Nanobody mutations against a bacterial cupin domain

The target is a bacterial Cupin 2 conserved barrel domain-containing protein.

Target sequence: MPKKSYKENLVDKPAYEVGSQQVIKGRQNPTMTFMSNDLVPGSNAYIEIGWIYEMPSPNPHIGIHTHDYPEIVLHIGTDPKNPEYLGGKIEFTVGDEKLVIEKTSALFIPKGVKHGPLTWKSVVKPHIQMVVMPGAGTIKESNPAGYLPSAKNKRKTKRSS

Starting nanobody, numbered sequentially along the chain: QVQLQESGGGLVQAGGSLRLSCAASGRTFGIPAIGWFRQAPGKEREFVATIIRYRDRTYYTDSVKGRFTISRDNAKNTVYLQMNSLKPDDTAVYYCAAKVRTRGSSRDENNYAYWGQGTQVTVSS

A model of the two together, with the target as the first chain:
Amino acid sequence: MPKKSYKENLVDKPAYEVGSQQVIKGRQNPTMTFMSNDLVPGSNAYIEIGWIYEMPSPNPHIGIHTHDYPEIVLHIGTDPKNPEYLGGKIEFTVGDEKLVIEKTSALFIPKGVKHGPLTWKSVVKPHIQMVVMPGAGTIKESNPAGYLPSAKNKRKTKRSS
Amino acid sequence: QVQLQESGGGLVQAGGSLRLSCAASGRTFGIPAIGWFRQAPGKEREFVATIIRYRDRTYYTDSVKGRFTISRDNAKNTVYLQMNSLKPDDTAVYYCAAKVRTRGSSRDENNYAYWGQGTQVTVSS
């Protein structure tokens, strides 16, 4: 059998999300991508991580949106002696329901479910936000609904008026 | 904002070679992927090749594997597509494009935000 090497499956340098994002004070800029099918073929998930140091500004900086795959949002406290302690309070609307996040937690958002805004009400200690999108990069996305609002318009060749 | 300019297209006989260039300018720092797509007359645009900033990983559509090579020169902000053993079926307008978010597949044209105007490649039999 061919010898397999898993060395290329280890992502030990993140891909930084430097694209079109505005600068968000109090948050890591840019955020880090640690997994995608582009980084590791066959991983079949998108994973992004960012630190929250202080109250973000703008806050919220993410509005209401949907996408064609589910999302798991984790908020992870950084006190190893108190792992459930987050050091912050966050309000996050999923569907029509406003959820309050005050602990180290994971939230599952089914595909197609409207979610946002996500608003920090306090930041007492630094914490980590991790986003996992199972199946991202395995299906053709509906554009423009899911990604970049003007991409198709910029690709247009000229048209007769 | 990112501007892309293709060059290097032209007419070539089957079996020949061409190298396309995609010069990037504007806010180009850290772009996660630059890719090439092509559109033949009467056909949908299709993915050809992409180069990922992460470790310069490359992906190709099956019909060009072994014949086309994508590469990057960071000093010149330029991505190249070396096309060898060209066939009449490779005749198309070739577009370079930039993917500015890390989410989504680099093989999917819908994940590319910025596009060049295209360069014609014609392969005669």
């Amino acid at each position: 059998m061919p010898k397999k090497s898993y060395k290329e499956n280890l992502v030990d340098k993140p891909a930084y999300e430097v694209g079109s994002q505005q600068v968000i004070k109090g948050r890591q800029n840019p955020t880090m991508t640690f997994m995608s099918n582009d980084l590791v073929p066959g991983s079949n998930a998108y994973i992004e991580i960012g630190w929250i140091y202080e109250m973000p500004s703008p806050n919220p900086h993410i509005g209401i949106h949907t996408h064609d795959y589910p999302e798991i949002v984790l908020h992870i406290g950084t006190d190893p002696k108190n792992p459930e302690y987050l050091g912050g309070k966050i309000e996050f609307t999923v569907g029509d329901e406003k959820l309050v996040i005050e602990k180290t937690s994971a939230l599952f958002i089914p595909k197609g479910v409207k979610h946002g805004p996500l608003t920090w009400k306090s930041v007492v200690k630094p914490h980590i936000q991790m986003v996992v999108m199972p199946g991202a990069g395995t299906i053709k996305e509906s554009n423009p609904a899911g990604y970049l609002p003007s991409a198709k318009n910029k690709r247009k060749t000229k048209r007769s008026s | 904002q990112v501007q892309l300019q293709e060059s290097g297209g032209g007419l070539v006989q089957a079996g020949g070679s061409l190298r396309l260039s995609c010069a990037a300018s504007g806010r180009t720092f850290g772009i996660p992927a630059i890719g090439w797509f092509r559109q033949a007359p009467g056909k949908e645009r299709e993915f050809v090749a992409t180069i990922i900033r992460y470790r310069d990983r490359t992906y190709y559509t099956d019909s060009v594997k072994g014949r086309f090579t994508i590469s990057r020169d960071n000093a010149k902000n330029t991505v190249y597509l070396q096309m060898n053993s060209l066939k009449p079926d490779d005749t198309a307008v070739y577009y370079c494009a930039a993917k500015v978010r890390t989410r989504g597949s680099s093989r999917d044209e819908n994940n590319y935000a910025y596009w060049g105007q295209g360069t014609q490649v014609t392969v005669s039999s």

All structures here are computed, so every effect on binding is a prediction rather than a measurement.

If the binder's CDR3 takes Lys99 to Leu, Asn110 to Arg, Asn111 to His and Ala113 to Val, is predicted binding stronger or weaker? Much weaker, with no reliable pose. Originally, Lys99 forms a salt bridge with target Asp38, and Asn110 hydrogen-bonds to the backbone of target Glu141. Leucine cannot pair with a charge, which may contribute. The starting design remains the current lead.

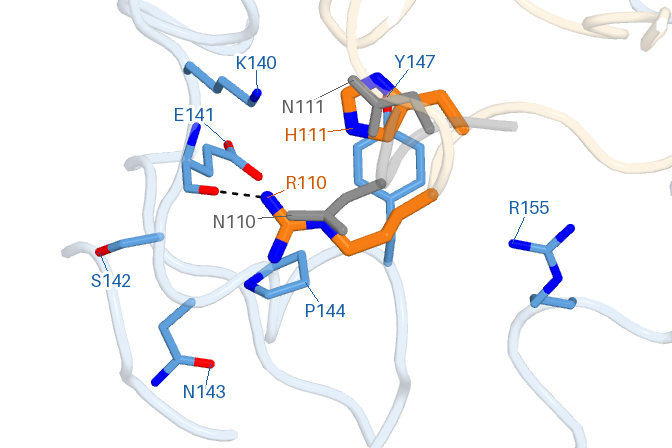
Asn110 to Arg and Asn111 to His near target Lys140 and Glu141, with old side chains gray, new ones orange and target residues blue. These views use one predicted model apiece and draw its polar contacts as dashes; the text goes by what most predictions agree on, which may be fewer bonds.

How do Ser105 to Ala, Arg107 to Tyr, Glu109 to Pro and Ala113 to Gln, all in CDR3, affect predicted affinity? It falls sharply. Tyr107 finds target Ile139, but Ala105 only grazes target Gly137, where serine packed. The binder shifts, and its Arg101 leaves target Tyr147. Proline might distort the loop, though no single mutation can be blamed.

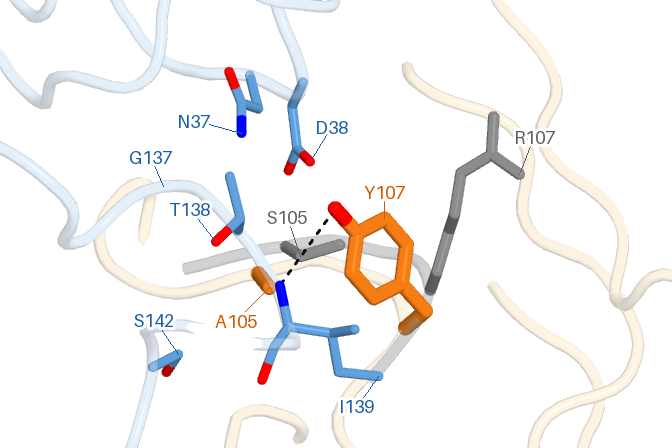
Ser105 to Ala and Arg107 to Tyr near target Gly137 and Ile139.

For target binding, is Asn111 to Met in CDR3 an upgrade or a downgrade? A predicted upgrade. Asparagine barely reaches target Glu141, whereas methionine packs against both it and Tyr147. The binder's Arg101 and Arg103 also gain contacts with that tyrosine, and its Val100 meets target Pro149. A longer, flexible, nonpolar side chain seems to fill this spot better. This becomes the current lead.

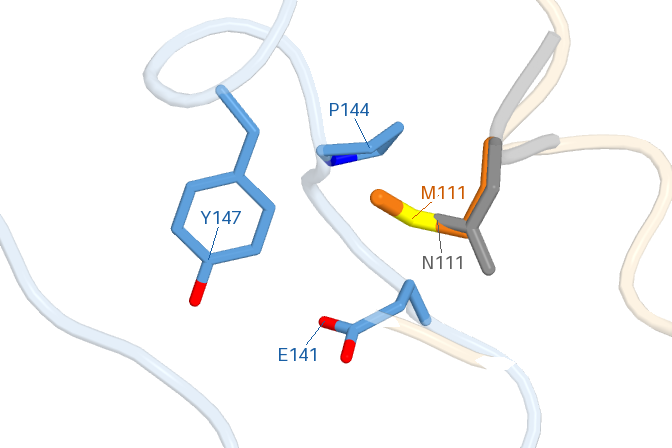
Asn111 to Met beside target Glu141, Pro144 and Tyr147.

Imagine the current lead with only Gly30 to Ser in CDR1. How would its affinity compare? It is predicted to be roughly unchanged. Serine packs against target Val18, which glycine only brushes, but so small a contact apparently adds little. The mutation is not kept.

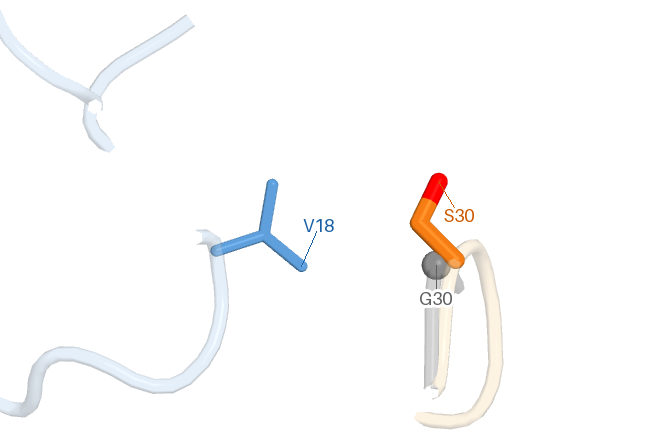
Gly30 to Ser beside target Val18.

Would Arg101 to Pro, Gly104 to Ser and Asp108 to Phe in CDR3 make a stronger or weaker binder? A far weaker one in the prediction, which finds no dependable pose. In the current lead, Arg101 pairs with target Glu17 and hydrogen-bonds to the Tyr147 backbone, while binder Asp108 bonds to the backbone of target Glu141. Neither proline nor phenylalanine offers a polar side chain, a plausible cost.

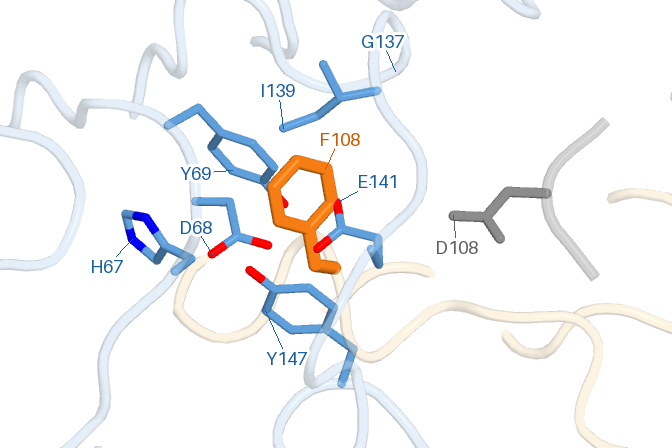
Asp108 to Phe, laid onto the earlier design's pose, near target Ile139 and Glu141.

What happens to affinity with Arg55 to Val in CDR2, plus Arg103 to Met, Ser105 to Lys and Asp108 to Tyr in CDR3? Predicted affinity drops steeply, and placement becomes uncertain. This step removes Arg55's salt bridge with target Asp12 and replaces Arg103, which lies against target Tyr46, Met133 and Tyr147. Lysine may also be too large where serine meets target Gly137.

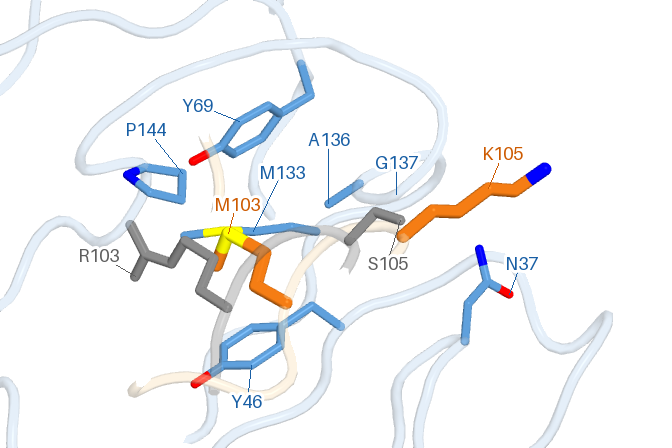
Arg103 to Met and Ser105 to Lys near target Tyr46, Met133 and Gly137.

Is Arg57 to Leu in CDR2, with Val100 to Tyr and Arg101 to Leu in CDR3, an upgrade or a downgrade? Neither; the prediction is a sideways move. Salt bridges to target Glu8 and Glu17 disappear, but Leu57 packs on target Leu39 and Leu101 still rests on Glu17. Tyr100 meets target Gly19, where valine met Pro149. Packing may offset the lost charge pairs. The current lead stands.

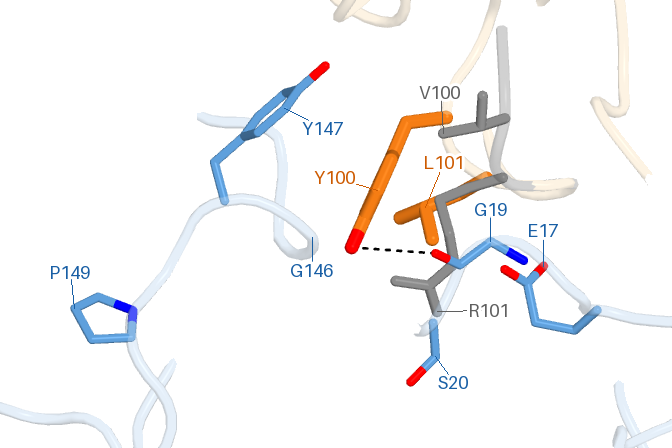
Arg101 to Leu and Val100 to Tyr near target Glu17, Gly19 and Pro149.

Picture a version with Ile52 to Thr in CDR2 and Ser105 to Gly and Ser106 to Gly in CDR3. How would it compare? Its expected affinity is much lower, with no convincing pose. In the current lead, Ile52 packs on target Asp38, and Ser106 hydrogen-bonds to it through both backbone and side chain. The glycines remove the serine hydroxyls and may leave the loop too floppy.

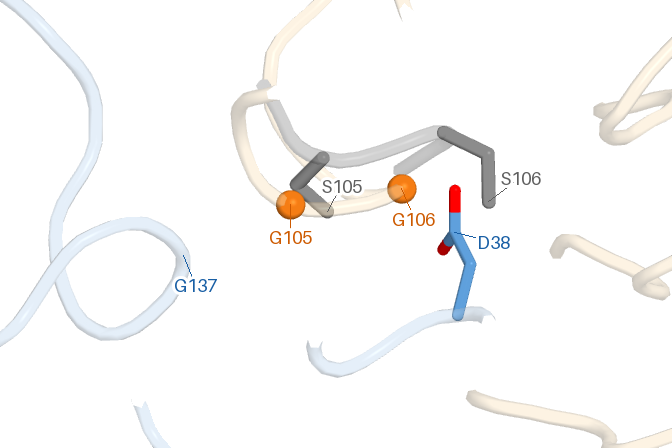
Ser105 to Gly and Ser106 to Gly beside target Asp38 and Gly137.

With Arg27 to Met in CDR1 and Asp108 to Arg and Met111 to Leu in CDR3, is binding stronger or weaker? Far weaker, as modeled. Met27 reaches target Gly19, and Arg108 bonds to target backbone but stops packing on Lys140. Leu111 trades target Glu141 and Tyr147 for Pro144, and the pose moves. Charge reversal near a lysine or the loss of methionine's reach could be responsible.

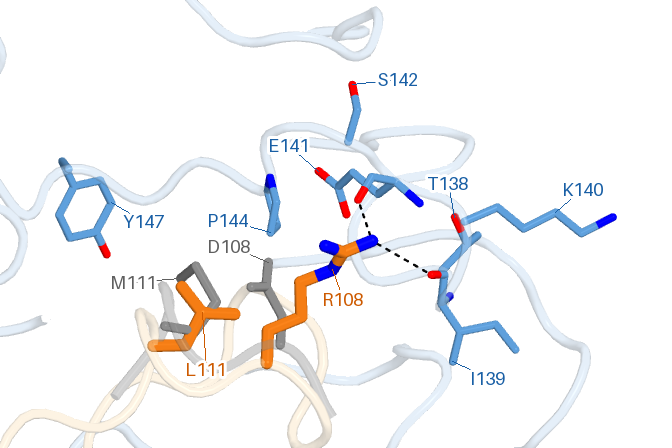
Asp108 to Arg and Met111 to Leu near target Lys140, Glu141 and Tyr147.

Evaluate Gly30 to Thr, Arg57 to His, Arg103 to Gly and Ser106 to Thr, spread across the three loops. Computed affinity decreases greatly, and no trustworthy pose emerges. Glycine strips away the side chain that packed on target Tyr46, Met133 and Tyr147, while threonine may crowd target Asp38 at binder position 106. Arg57 was replaced earlier without net harm, so its loss is a less likely cause.

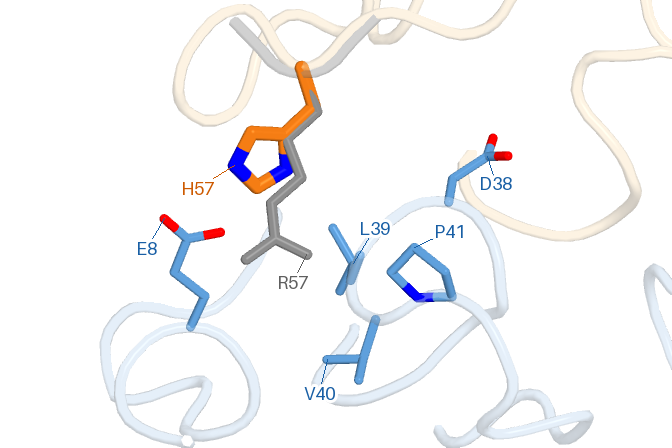
Arg57 to His, laid onto the earlier design's pose, near target Glu8 and Leu39.

Do Gly30 to Ser and Pro32 to His in CDR1, with Ala113 to Gln in CDR3, amount to an upgrade or a downgrade? An upgrade, by prediction. Proline had no steady contact, whereas His32 hydrogen-bonds to target Asp38. Gln113 packs on target Pro149, as alanine did. Ser30 alone changed little, so histidine is a plausible contributor, though it is never tested alone. All three mutations enter the current lead.

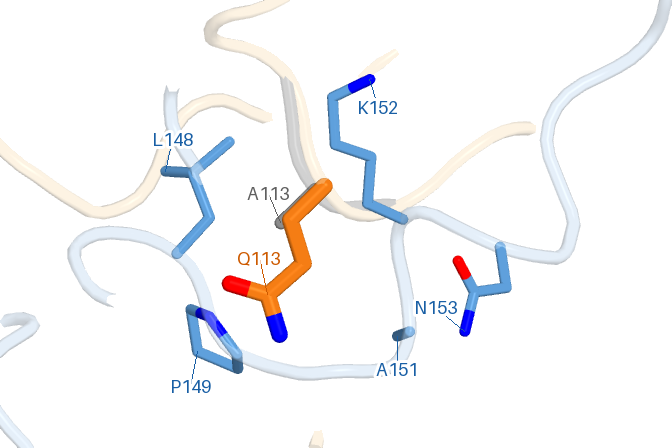
Ala113 to Gln beside target Leu148 and Pro149.

Suppose only Thr102 to Asp in CDR3 is made. How would affinity compare? It is predicted to be far lower, and the binder has no well-defined position. Threonine hydrogen-bonds to target Glu17, Thr33 and Tyr46. Aspartate lacks its donor hydroxyl and brings a negative charge beside Glu17, which probably disrupts that network.

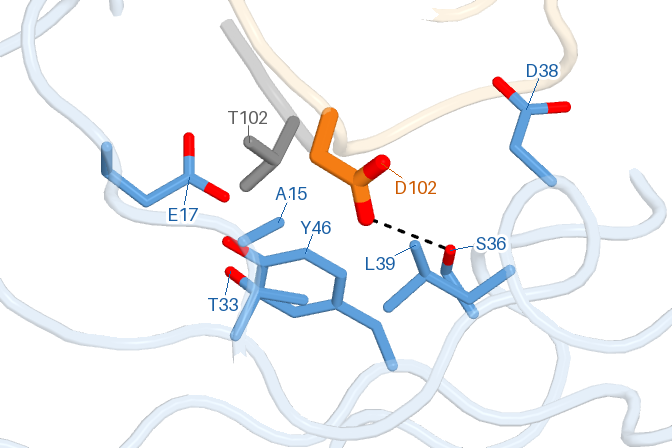
Thr102 to Asp among target Glu17, Thr33 and Tyr46.

If Arg55 to Trp in CDR2 joins Val100 to Gln, Asn110 to Asp and Gln113 to Tyr in CDR3, is the binder stronger or weaker? Much weaker, the prediction says. Asp110 gains a salt bridge with target Lys140 but gives up the Glu141 backbone bond. Trp55 packs on target Lys13 instead of pairing with Asp12, Tyr113 loses target Pro149, and the pose shifts. The new charge pair apparently cannot compensate.

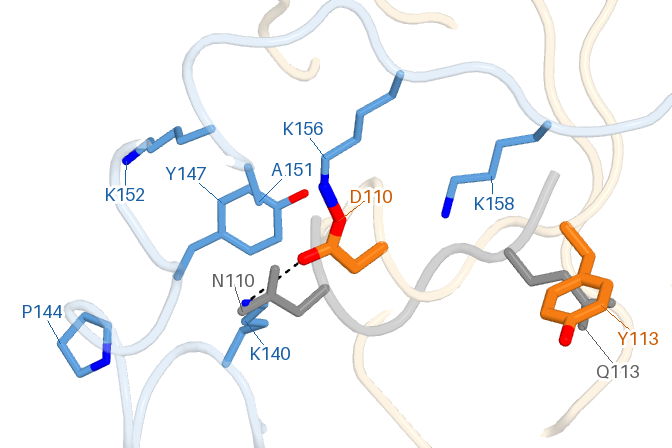
Asn110 to Asp and Gln113 to Tyr near target Lys140, Pro144 and Tyr147.

What is the effect of Ser30 to Trp in CDR1, Ile52 to Val and Arg57 to Leu in CDR2, and Arg107 to Lys in CDR3? Predicted affinity increases. Trp30 packs on target Gly19 and Gln21, where serine made only glancing contacts. Val52 still meets target Asp38, Leu57 swaps polar bonds for packing on target Leu39, and Lys107, like the arginine, has no steady partner. Broader nonpolar contact may explain the gain, but credit belongs to the group, which is carried forward.

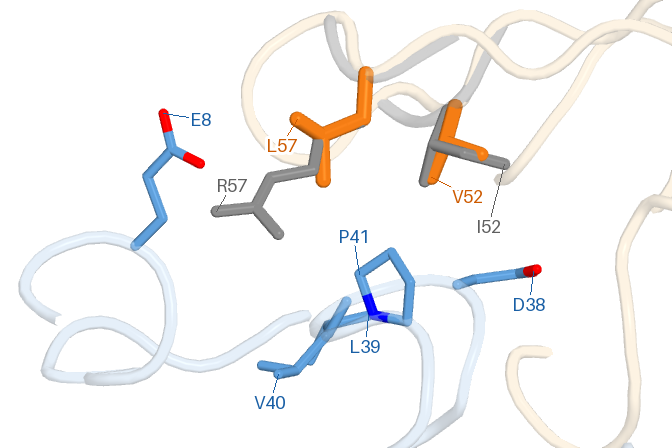
Arg57 to Leu and Ile52 to Val near target Glu8, Asp38 and Leu39.

Are Tyr54 to Asn and Leu57 to Ile in CDR2, with Ser106 to Gly and Asp108 to Asn in CDR3, an upgrade or a downgrade? A large predicted downgrade. Asn54 loses target Val11, Ile57 hardly reaches target Leu39, and Gly106 keeps only its backbone bond to target Asp38. Asn108 preserves the aspartate's contacts. The pose shifts, perhaps because the grip around Asp38 and Leu39 loosens.

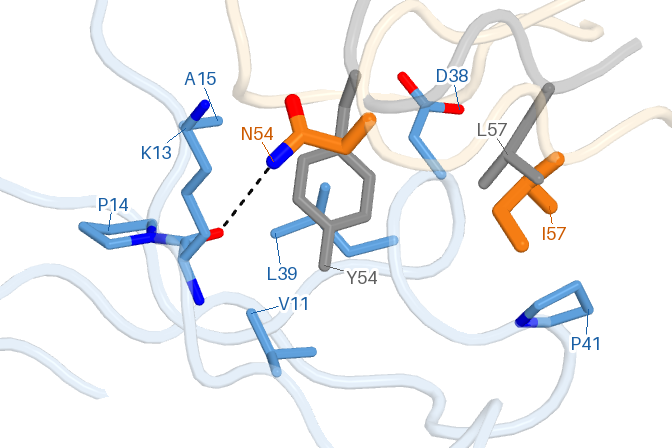
Tyr54 to Asn and Leu57 to Ile near target Val11, Asp38 and Leu39.

Consider the current lead with just Asn110 to Tyr in CDR3. How would it compare? Modeled affinity is much lower. Asparagine packs on target Lys140 and bonds to the Glu141 backbone, while tyrosine rests on target Pro144 instead. The binder moves, and its Arg101 and Arg103 lose hydrogen bonds to target Tyr147. The ring seems too bulky for the original arrangement.

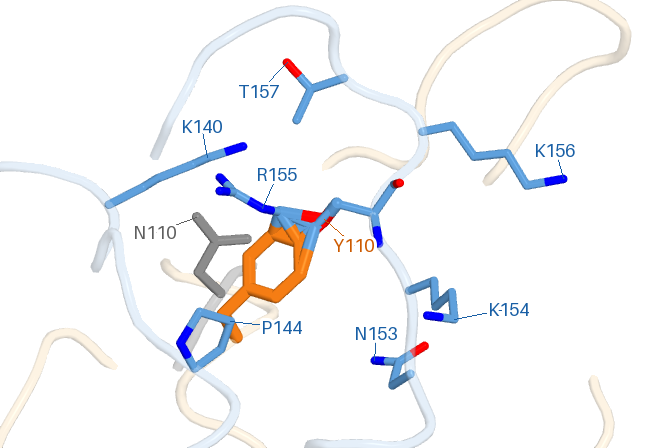
Asn110 to Tyr near target Lys140 and Pro144.

Would Lys99 to Asn, Thr102 to His and Gln113 to His in CDR3 give stronger or weaker binding? Far weaker predicted binding. Asn99 loses the salt bridge to target Asp38. His102 still hydrogen-bonds to target Glu17, but no longer to Thr33 or Tyr46, and His113 keeps target Leu148 but not Pro149. The pose shifts, plausibly because two polar anchors weaken together.

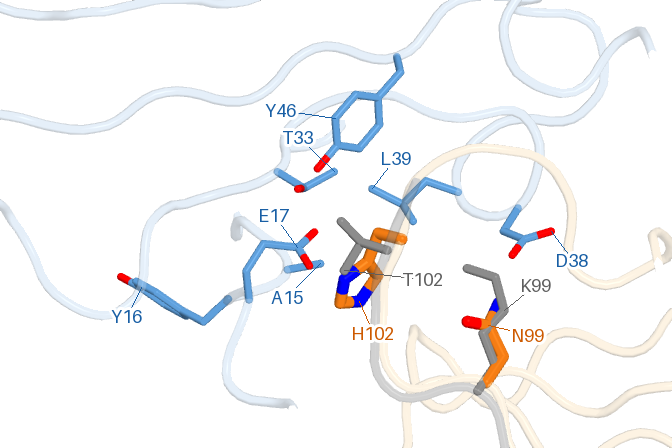
Thr102 to His and Lys99 to Asn near target Glu17, Thr33, Asp38 and Tyr46.

The best design overall is predicted to bind far better than the start. It carries Gly30 to Trp, Pro32 to His, Ile52 to Val, Arg57 to Leu, Arg107 to Lys, Asn111 to Met and Ala113 to Gln.

Final sequence: QVQLQESGGGLVQAGGSLRLSCAASGRTFWIHAIGWFRQAPGKEREFVATIVRYRDLTYYTDSVKGRFTISRDNAKNTVYLQMNSLKPDDTAVYYCAAKVRTRGSSKDENMYQYWGQGTQVTVSS

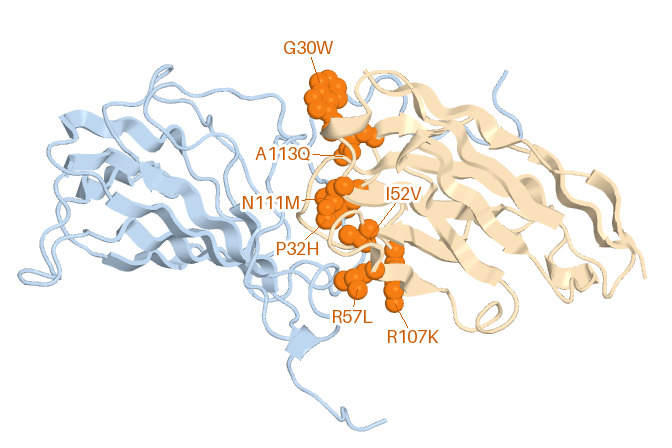
The final complex, with the target pale blue, the binder pale orange and side chains that differ from the start as orange spheres.

The predictions favor a binder anchored by CDR3. The clearest evidence, from single mutations, supports a small hydroxyl side chain at 102 for target Glu17, Thr33 and Tyr46, a compact amide at 110 for the target's Glu141 backbone, and flexible, nonpolar methionine at 111 against target Tyr147.

Grouped mutations suggest, less firmly, surrounding target Asp38 with the binder's Lys99, Ser106 and His32, and keeping Arg103 against target Tyr46, Met133 and Tyr147. They also favor small Ser105, Asp108 beside target Lys140, Tyr54 and Leu57 on target Leu39, and Trp30 over target Gly19 and Gln21. The predictions argue against negative charge at binder position 102, a bulky ring at 110, and trading established CDR3 hydrogen bonds for new contacts that come with a shifted pose.